Student: The target is a DUF1805 domain-containing protein.

Target sequence: MIDLKAIDIEGHIFFSALFELPKTTLIYVGNNKGYIMCSTLDIGQLNEKLEDSNVIAGIAVEVKTVDQLLEASLEAITYEAEELGIKKGMIGREALLKMV

Starting minibinder: NMSDAERAEMAKRIRKFIKIMIPMLKIIKKILKLLGLLSKRTEKIIDDILDEAEKLDKADDLSDSELINKFNSFMKKVNQ

Predicted complex (target, then binder):
């Protein structure tokens, strides 16, 4: 199952995606600057790979829906996200608003 | 029961969404590849969505009603 939607947060448009894959669900919300996503299997390896790509990103765990991702505390953030004022523990919705 | 003005506004929003959707799907494909989760089936699904979105983005000759109908049909297929 794939679910693609536009979402509006305080007048700003983000792209949301949910992909149900055989072993996991990919959940993503982002724009042209950065994104938040669910963790897959190894949050440390995922965050390291995203930092190597110099992306503004945050990762939450144990989320099953886009709404849950928006309200989850971010467990890992990339270096580029930190430079934007995004912090570990920040709620996903608030982190997205730092990307506008 | 939409007015012509409401239809035009909806068509404008659809065109903006298509333009956002295209690069974001390309980013998602890269993420799935990075995570080792990009199967041949998933890649084909994403590429088919991208192909159709790019066709809608380039379709300059559609009325607002035609665009809305084609987009709604497209999104139903995507989100099934």
């Amino acid at each position: 199952m794939i679910d693609l939607k536009a979402i509006d947060i305080e007048g700003h448009i983000f792209f949301s995606a949910l992909f149900e894959l055989p072993k996991t669900t990919l959940i993503y919300v982002g724009n042209n600057k950065g994104y938040i996503m669910c963790s897959t299997l190894d949050i440390g390896q995922l965050n390291e790979k995203l930092e190597d790509s110099n992306v503004i990103a945050g990762i939450a765990v144990e989320v099953k829906t886009v709404d849950q991702l928006l309200e989850a505390s971010l467990e890992a953030i990339t270096y580029e996200a930190e430079e934007l004022g995004i912090k570990k523990g920040m709620i996903g919705r608030e982190a997205l608003l730092k990307m506008v | 029961n939409m007015s012509d003005a409401e239809r035009a506004e909806m068509a404008k929003r659809i065109r903006k969404f298509i333009k956002i959707m295209i690069p974001m799907l390309k980013i998602i494909k890269k993420i799935l590849k990075l995570l080792g989760l990009l199967s041949k089936r998933t890649e084909k699904i994403i590429d088919d969505i991208l192909d159709e979105a790019e066709k809608l983005d380039k379709a300059d000759d559609l009325s607002d009603s035609e665009l809305i109908n084609k987009f709604n049909s497209f999104m139903k297929k995507v989100n099934q």

All structures and binding effects here are computed by a model rather than measured.

Will I20F/M21R let the binder engage the target more strongly?

Tutor: No, it is predicted to engage far less strongly, so the starting design remains the current lead. In the binder's first helix, Ile20 rests on target Ile13 and Met21 on target Phe15. The mutant has no reliable modelled pose. Burying a charged arginine against phenylalanine is probably costly, but the added bulk at position 20 could also contribute.

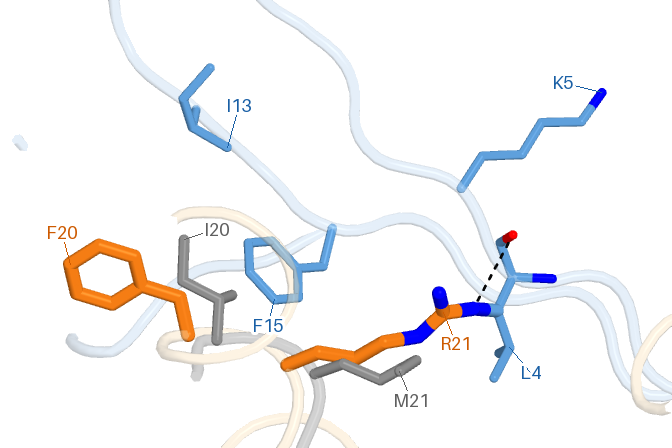
I20F/M21R near target Ile13 and Phe15, with old side chains gray, new ones orange and target residues blue. In every panel, a dashed line is a polar contact in that particular model; the text follows the consensus of the predictions, so the two can differ.

Student: Is F17M deleterious to binding?

Tutor: No, it is predicted to be advantageous and becomes the current lead. Phe17, in the binder's first helix, touches target Lys5, Ala6 and Phe15, and methionine keeps the last two. Other contacts shift: binder Ile20 gains target Phe15, for example, while binder Leu25 loses it. A flexible side chain may let the helix settle differently.

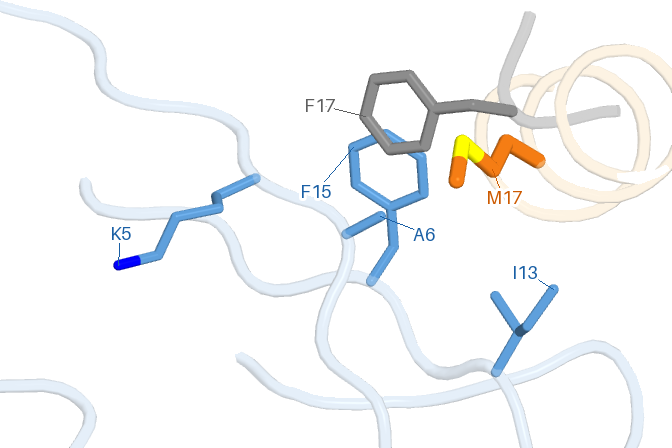
F17M beside target Lys5, Ala6 and Phe15.

Student: How does L35W stack up against the current lead?

Tutor: Roughly level in predicted binding, so it is not kept. Leu35, late in the binder's first helix, meets target Leu41 and Leu46. Tryptophan also reaches target Leu26, Met37 and Ser39, but covering more surface brings no clear benefit.

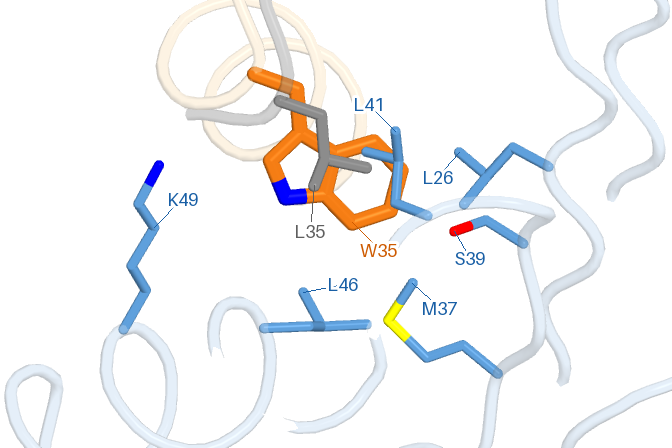
L35W among target Leu26, Met37, Ser39, Leu41 and Leu46.

Student: Agree or disagree: M17F/V78A binds better than the current lead?

Tutor: Disagree; it is predicted to bind worse. Restoring binder Phe17 reverses the earlier contact shifts. In the binder's third helix, Val78 sits against target Leu4, which alanine only grazes. Undoing a favorable substitution and shrinking a nonpolar contact could both matter.

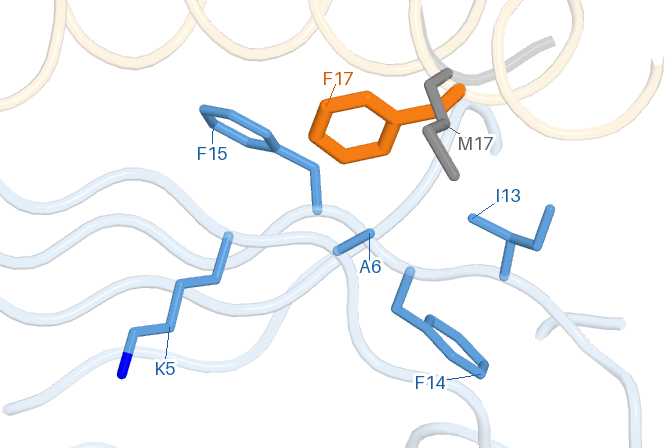
M17F beside target Lys5, Ala6, Ile13 and Phe15.

Student: Will M17P/V78A let the binder engage more strongly?

Tutor: No, far less strongly in the prediction. Binder Pro17 keeps target Ala6 but loses Phe15, and binder Ala78 makes no lasting contact. Since the previous mutant also carries V78A, the steeper drop points to proline, which lacks a backbone hydrogen-bond donor and may distort the helix.

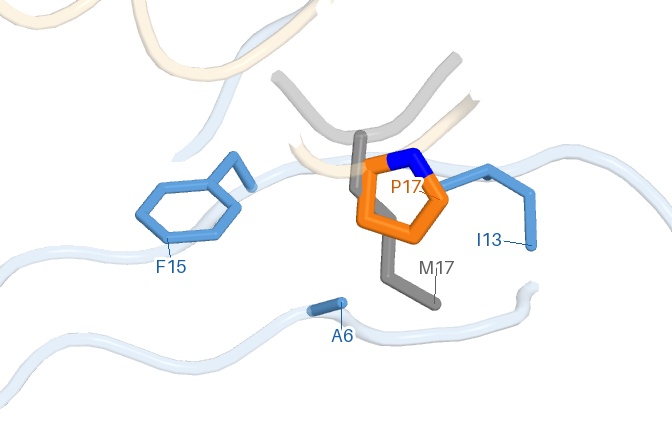
M17P near target Ala6, Ile13 and Phe15.

Student: Is M24N/L35M deleterious to binding?

Tutor: No, the pair is modelled as advantageous and gives the new lead. Met24, in the binder's first helix, lies against target Phe15, Ala17 and Tyr28. Asparagine keeps both aromatic contacts and forms hydrogen bonds to target Tyr28 and the backbone of Asn31, so its amide finds polar partners. Binder Met35 retains target Leu41 but loses Leu46. Neither substitution can be credited separately.

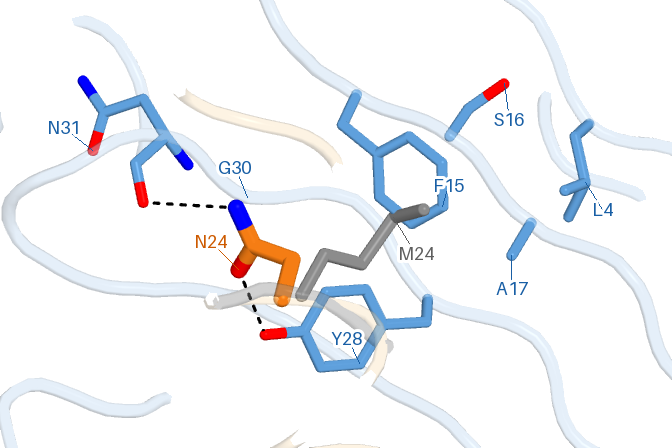
M24N among target Phe15, Ala17, Tyr28 and Asn31.

Student: How does L25M compare with the current lead?

Tutor: Predicted binding is roughly level, so leucine stays. From the first helix, binder Leu25 touches target Phe15, while methionine extends to Leu4 and Phe19 as well. This greasy patch seems to accept either nonpolar side chain without rewarding the extra reach.

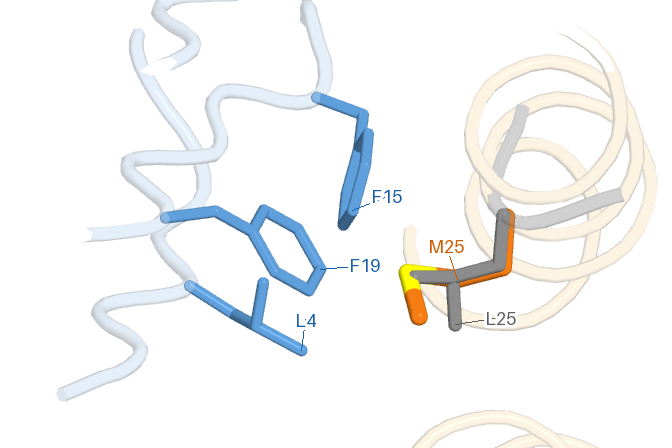
L25M beside target Leu4, Phe15 and Phe19.

Student: Agree or disagree: M75Y/N79S is a better binder than the current lead?

Tutor: Disagree; its computed binding is worse. In the binder's third helix, Met75 contacts target Leu4, while Asn79 touches target Asp3 and hydrogen-bonds to the Leu4 backbone. Serine loses both of asparagine's interactions. Tyrosine keeps methionine's contact and makes its own bond to that backbone, but the new arrangement appears to be a poorer fit.

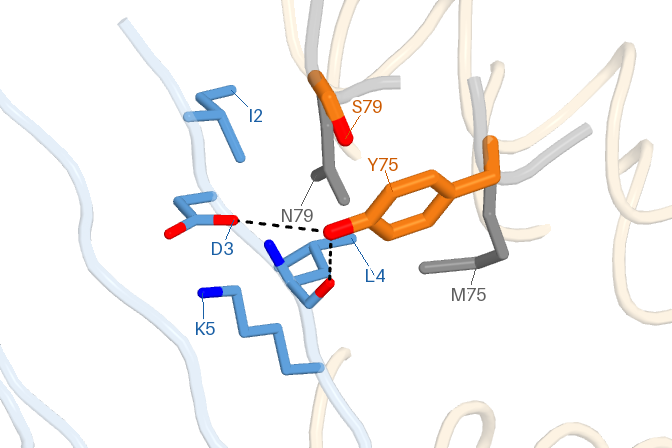
M75Y/N79S alongside target Ile2, Asp3 and Leu4.

Student: Will I28Y/L37N let the binder engage more strongly?

Tutor: No, it is expected to engage far less strongly. Ile28, in the binder's first helix, nestles among target Phe15, Phe19 and Tyr28. The new tyrosine loses Phe15 and hydrogen-bonds to the backbones of target Phe19 and Leu26, but may be too bulky here. In the binder's following loop, Leu37 covers target Leu21 and Thr24, packing that asparagine mostly gives up. Either change could be responsible.

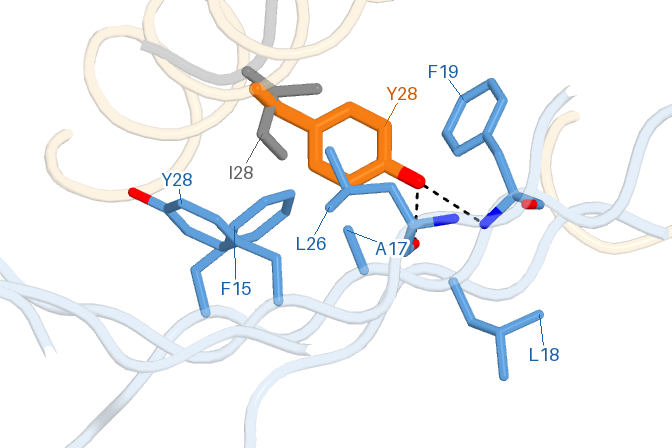
Binder I28Y among target Phe15, Phe19, Leu26 and Tyr28.

Student: Is M10R/N24A deleterious to binding?

Tutor: No, it is predicted to be neutral, and the lead is unchanged. Binder position 10 has no persistent target contact with either residue. Binder Ala24 still touches target Phe15 and Tyr28 but cannot make asparagine's hydrogen bonds. That casts doubt on those bonds as the source of the M24N/L35M gain.

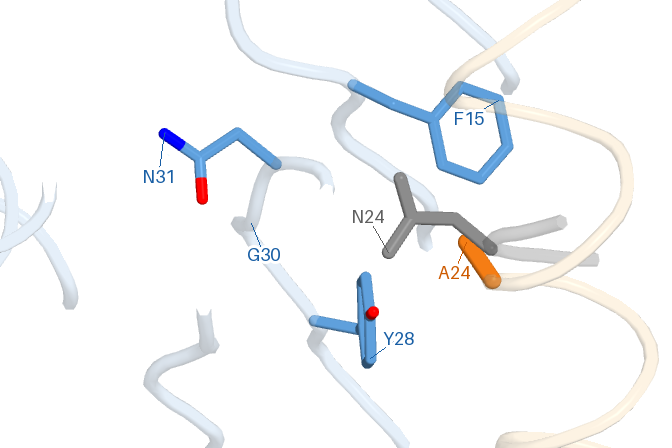
N24A near target Phe15, Tyr28 and Asn31.

Student: How does I20T/I28T stack up against the current lead?

Tutor: Far behind it in predicted binding. Binder Ile20 lies across target Ile13, Phe14 and Phe15, whereas threonine only brushes the surface. Binder Thr28 keeps target Phe19 and Tyr28 but loses Phe15. Both substitutions put a smaller, more polar side chain against nonpolar strand residues, which probably makes burial less favorable.

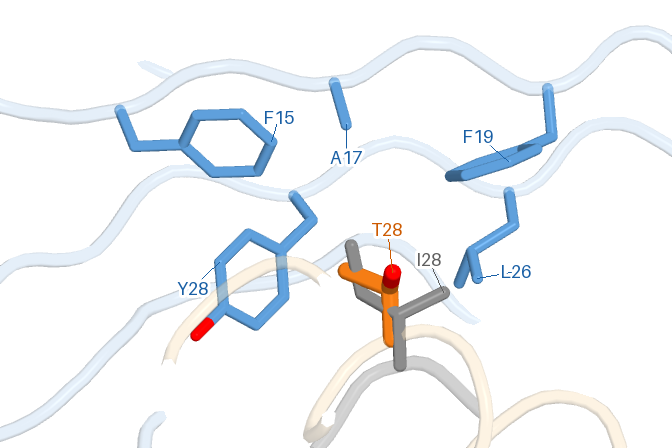
Binder I28T among target Phe15, Phe19 and Tyr28.

Student: Agree or disagree: I27W/I49Y binds better than the current lead?

Tutor: Disagree; it is modelled to bind worse. Ile27, in the binder's first helix, meets target Tyr28 and Tyr35. Tryptophan keeps both, hydrogen-bonds to Tyr35 and reaches target Leu50, Ser53 and Val55. In the binder's second helix, Ile49 touches target Leu4, and tyrosine adds Ile2. These expanded contacts do not explain the decline.

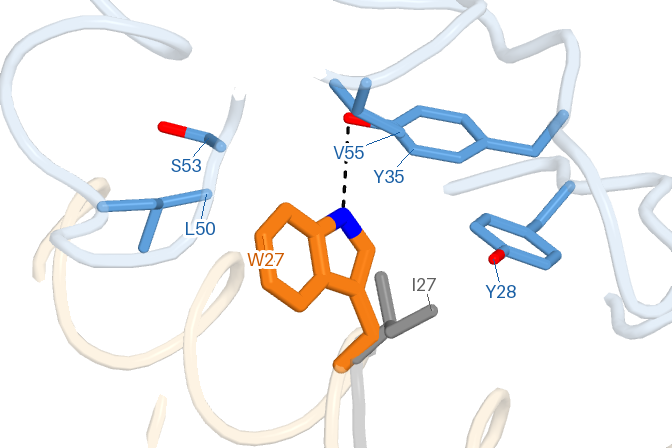
I27W with target Tyr28, Tyr35, Leu50, Ser53 and Val55.

Student: Will M17Y/L25Y let the binder engage more strongly?

Tutor: No, less strongly according to the prediction. In this lead, binder Met17 touches target Lys5, Ala6, Ile13 and Phe15. Tyrosine keeps them and adds a hydrogen bond to the Lys5 backbone. Binder Tyr25 spreads from target Phe15 to Leu4 and Phe19. Crowding, or a hydroxyl in that nonpolar patch, might outweigh the additions.

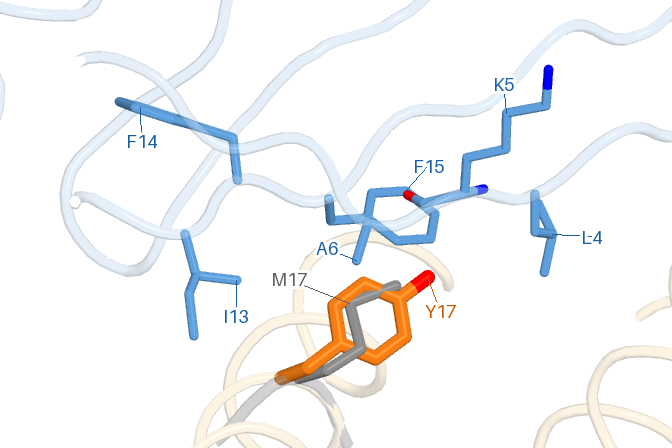
M17Y beside target Lys5, Ala6, Ile13 and Phe15.

Student: Is L25K deleterious to binding?

Tutor: Yes, it is predicted to be severely deleterious. Binder Leu25 rests on target Phe15, but with lysine the complex cannot be placed with confidence. Since the similarly long, flexible methionine is tolerated, the likely problem is a charge in hydrophobic surroundings.

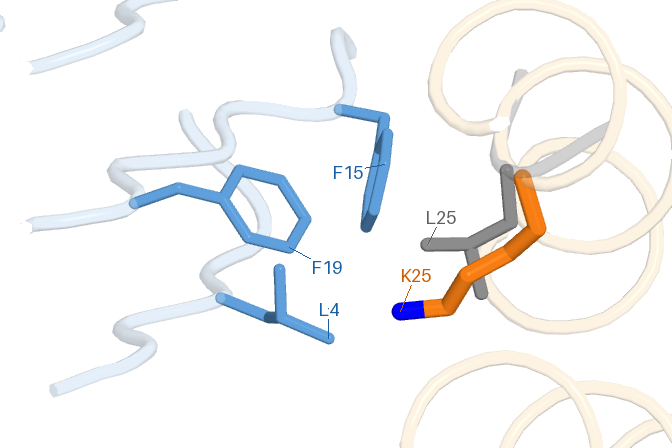
L25K near target Leu4, Phe15 and Phe19.

Student: How does M17F/I28V compare with the current lead?

Tutor: Ahead of it in predicted binding, so both substitutions carry forward. Binder Phe17 touches the same target residues as methionine. Binder Val28 keeps target Phe19 and Tyr28 while releasing Phe15, and binder Leu32 gains target Phe19. Valine is about threonine's size but nonpolar, and may let the helix seat more comfortably. Phenylalanine fares worse than methionine in the starting design, so either its surroundings matter or valine compensates for it.

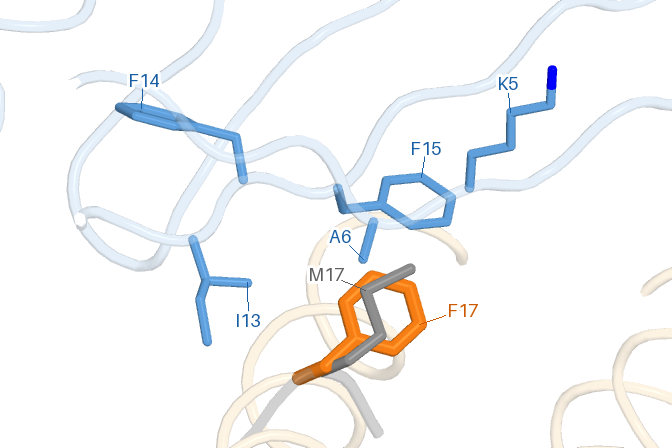
M17F with target Lys5, Ala6, Ile13 and Phe15.

Student: Agree or disagree: F17M/I31A is a better binder than the current lead?

Tutor: Disagree; it is predicted to bind worse. Binder Met17 loses target Lys5. Ile31, in the binder's first helix, sits against target Tyr28, Tyr35 and Met37, whereas alanine touches only Leu50. Losing that nonpolar packing is a plausible cause, though the pair does not isolate it.

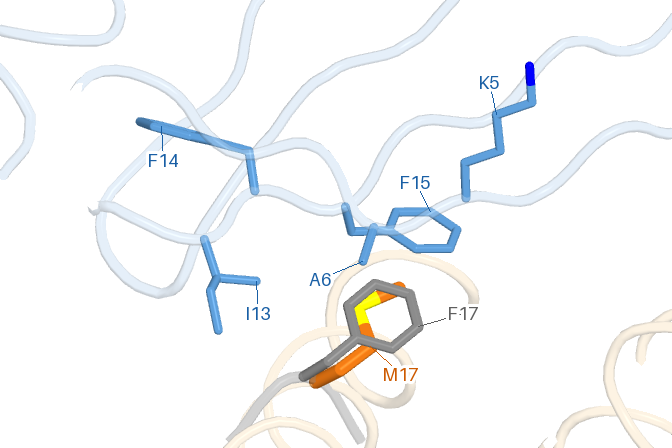
F17M near target Lys5, Ala6, Ile13 and Phe15.

Student: Will K16V let the binder engage more strongly?

Tutor: No, about as strongly in the prediction, so lysine stays. At this position in the binder's first helix, both residues touch target Ile13. Lysine's carbon chain may already supply what valine offers.

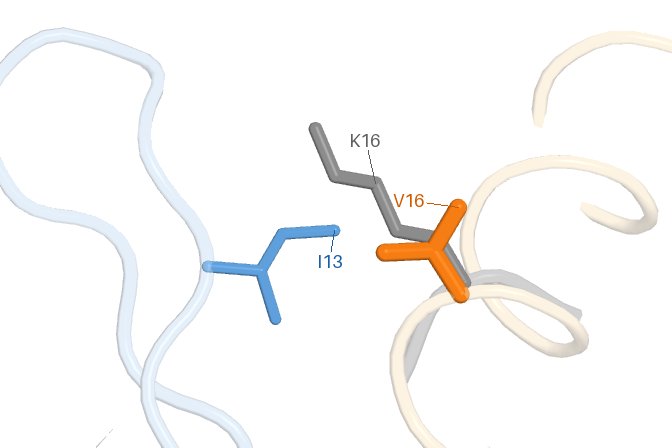
K16V beside target Ile13.

Student: Is N24S deleterious to binding?

Tutor: No, it is computed to be neutral, and asparagine stays. Serine keeps target Phe15 and Tyr28 but loses the Gly30 contact and the hydrogen bonds to Tyr28 and Asn31. As with alanine, those bonds appear dispensable.

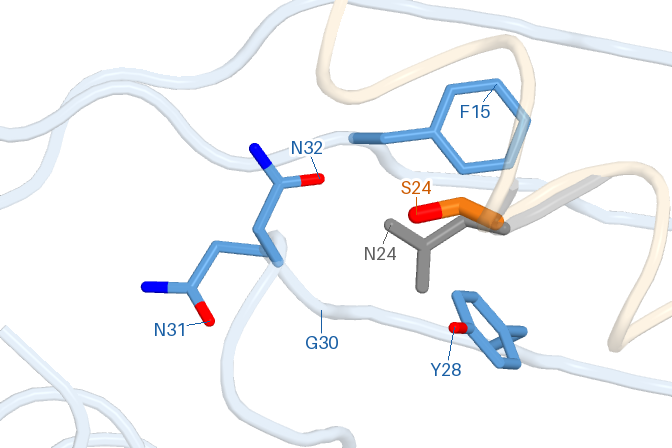
N24S among target Phe15, Tyr28, Gly30 and Asn31.

Student: Which design is best overall?

Tutor: The one carrying M24N/I28V/L35M, with binder position 17 back at its original phenylalanine. It is predicted to bind far better than the start, with a confidently modelled interface.

Final sequence: NMSDAERAEMAKRIRKFIKIMIPNLKIVKKILKLMGLLSKRTEKIIDDILDEAEKLDKADDLSDSELINKFNSFMKKVNQ

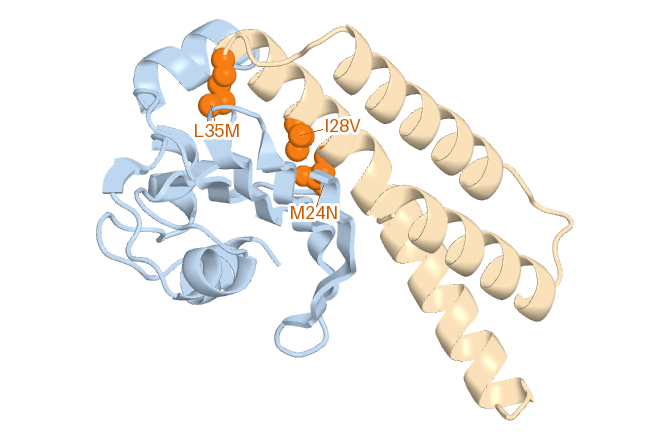
The final complex, with the target pale blue, the binder pale orange and side chains that differ from the start as orange spheres.

Student: What does this target want from a binder?

Tutor: The predictions favor a largely nonpolar helix face laid across the target's strands, especially Ile13, Phe15, Phe19 and Tyr28. Binder Ile20, Met21, Ile27, Val28, Ile31 and Leu32 supply that face, along with leucine or methionine at 25. Position 17 takes phenylalanine or methionine, perhaps depending on its neighbors. Position 24 accepts a compact asparagine, serine or alanine, with no evident need for hydrogen bonds.

Around this core, the favored design keeps binder Met35 on target Leu41 and binder Leu37 on target Leu21. Binder Ile49, Met75 and Val78 surround target Leu4, whose backbone hydrogen-bonds to binder Asn79.

The predictions most clearly disfavor lysine at binder position 25 and proline at 17. Paired substitutions also caution against charge at 21, small polar residues at 20, 28 and 37, and shortening 31, 78 or 79. Larger aromatics often add contacts without improving predicted binding, so moderate nonpolar side chains that fit are the better starting choice.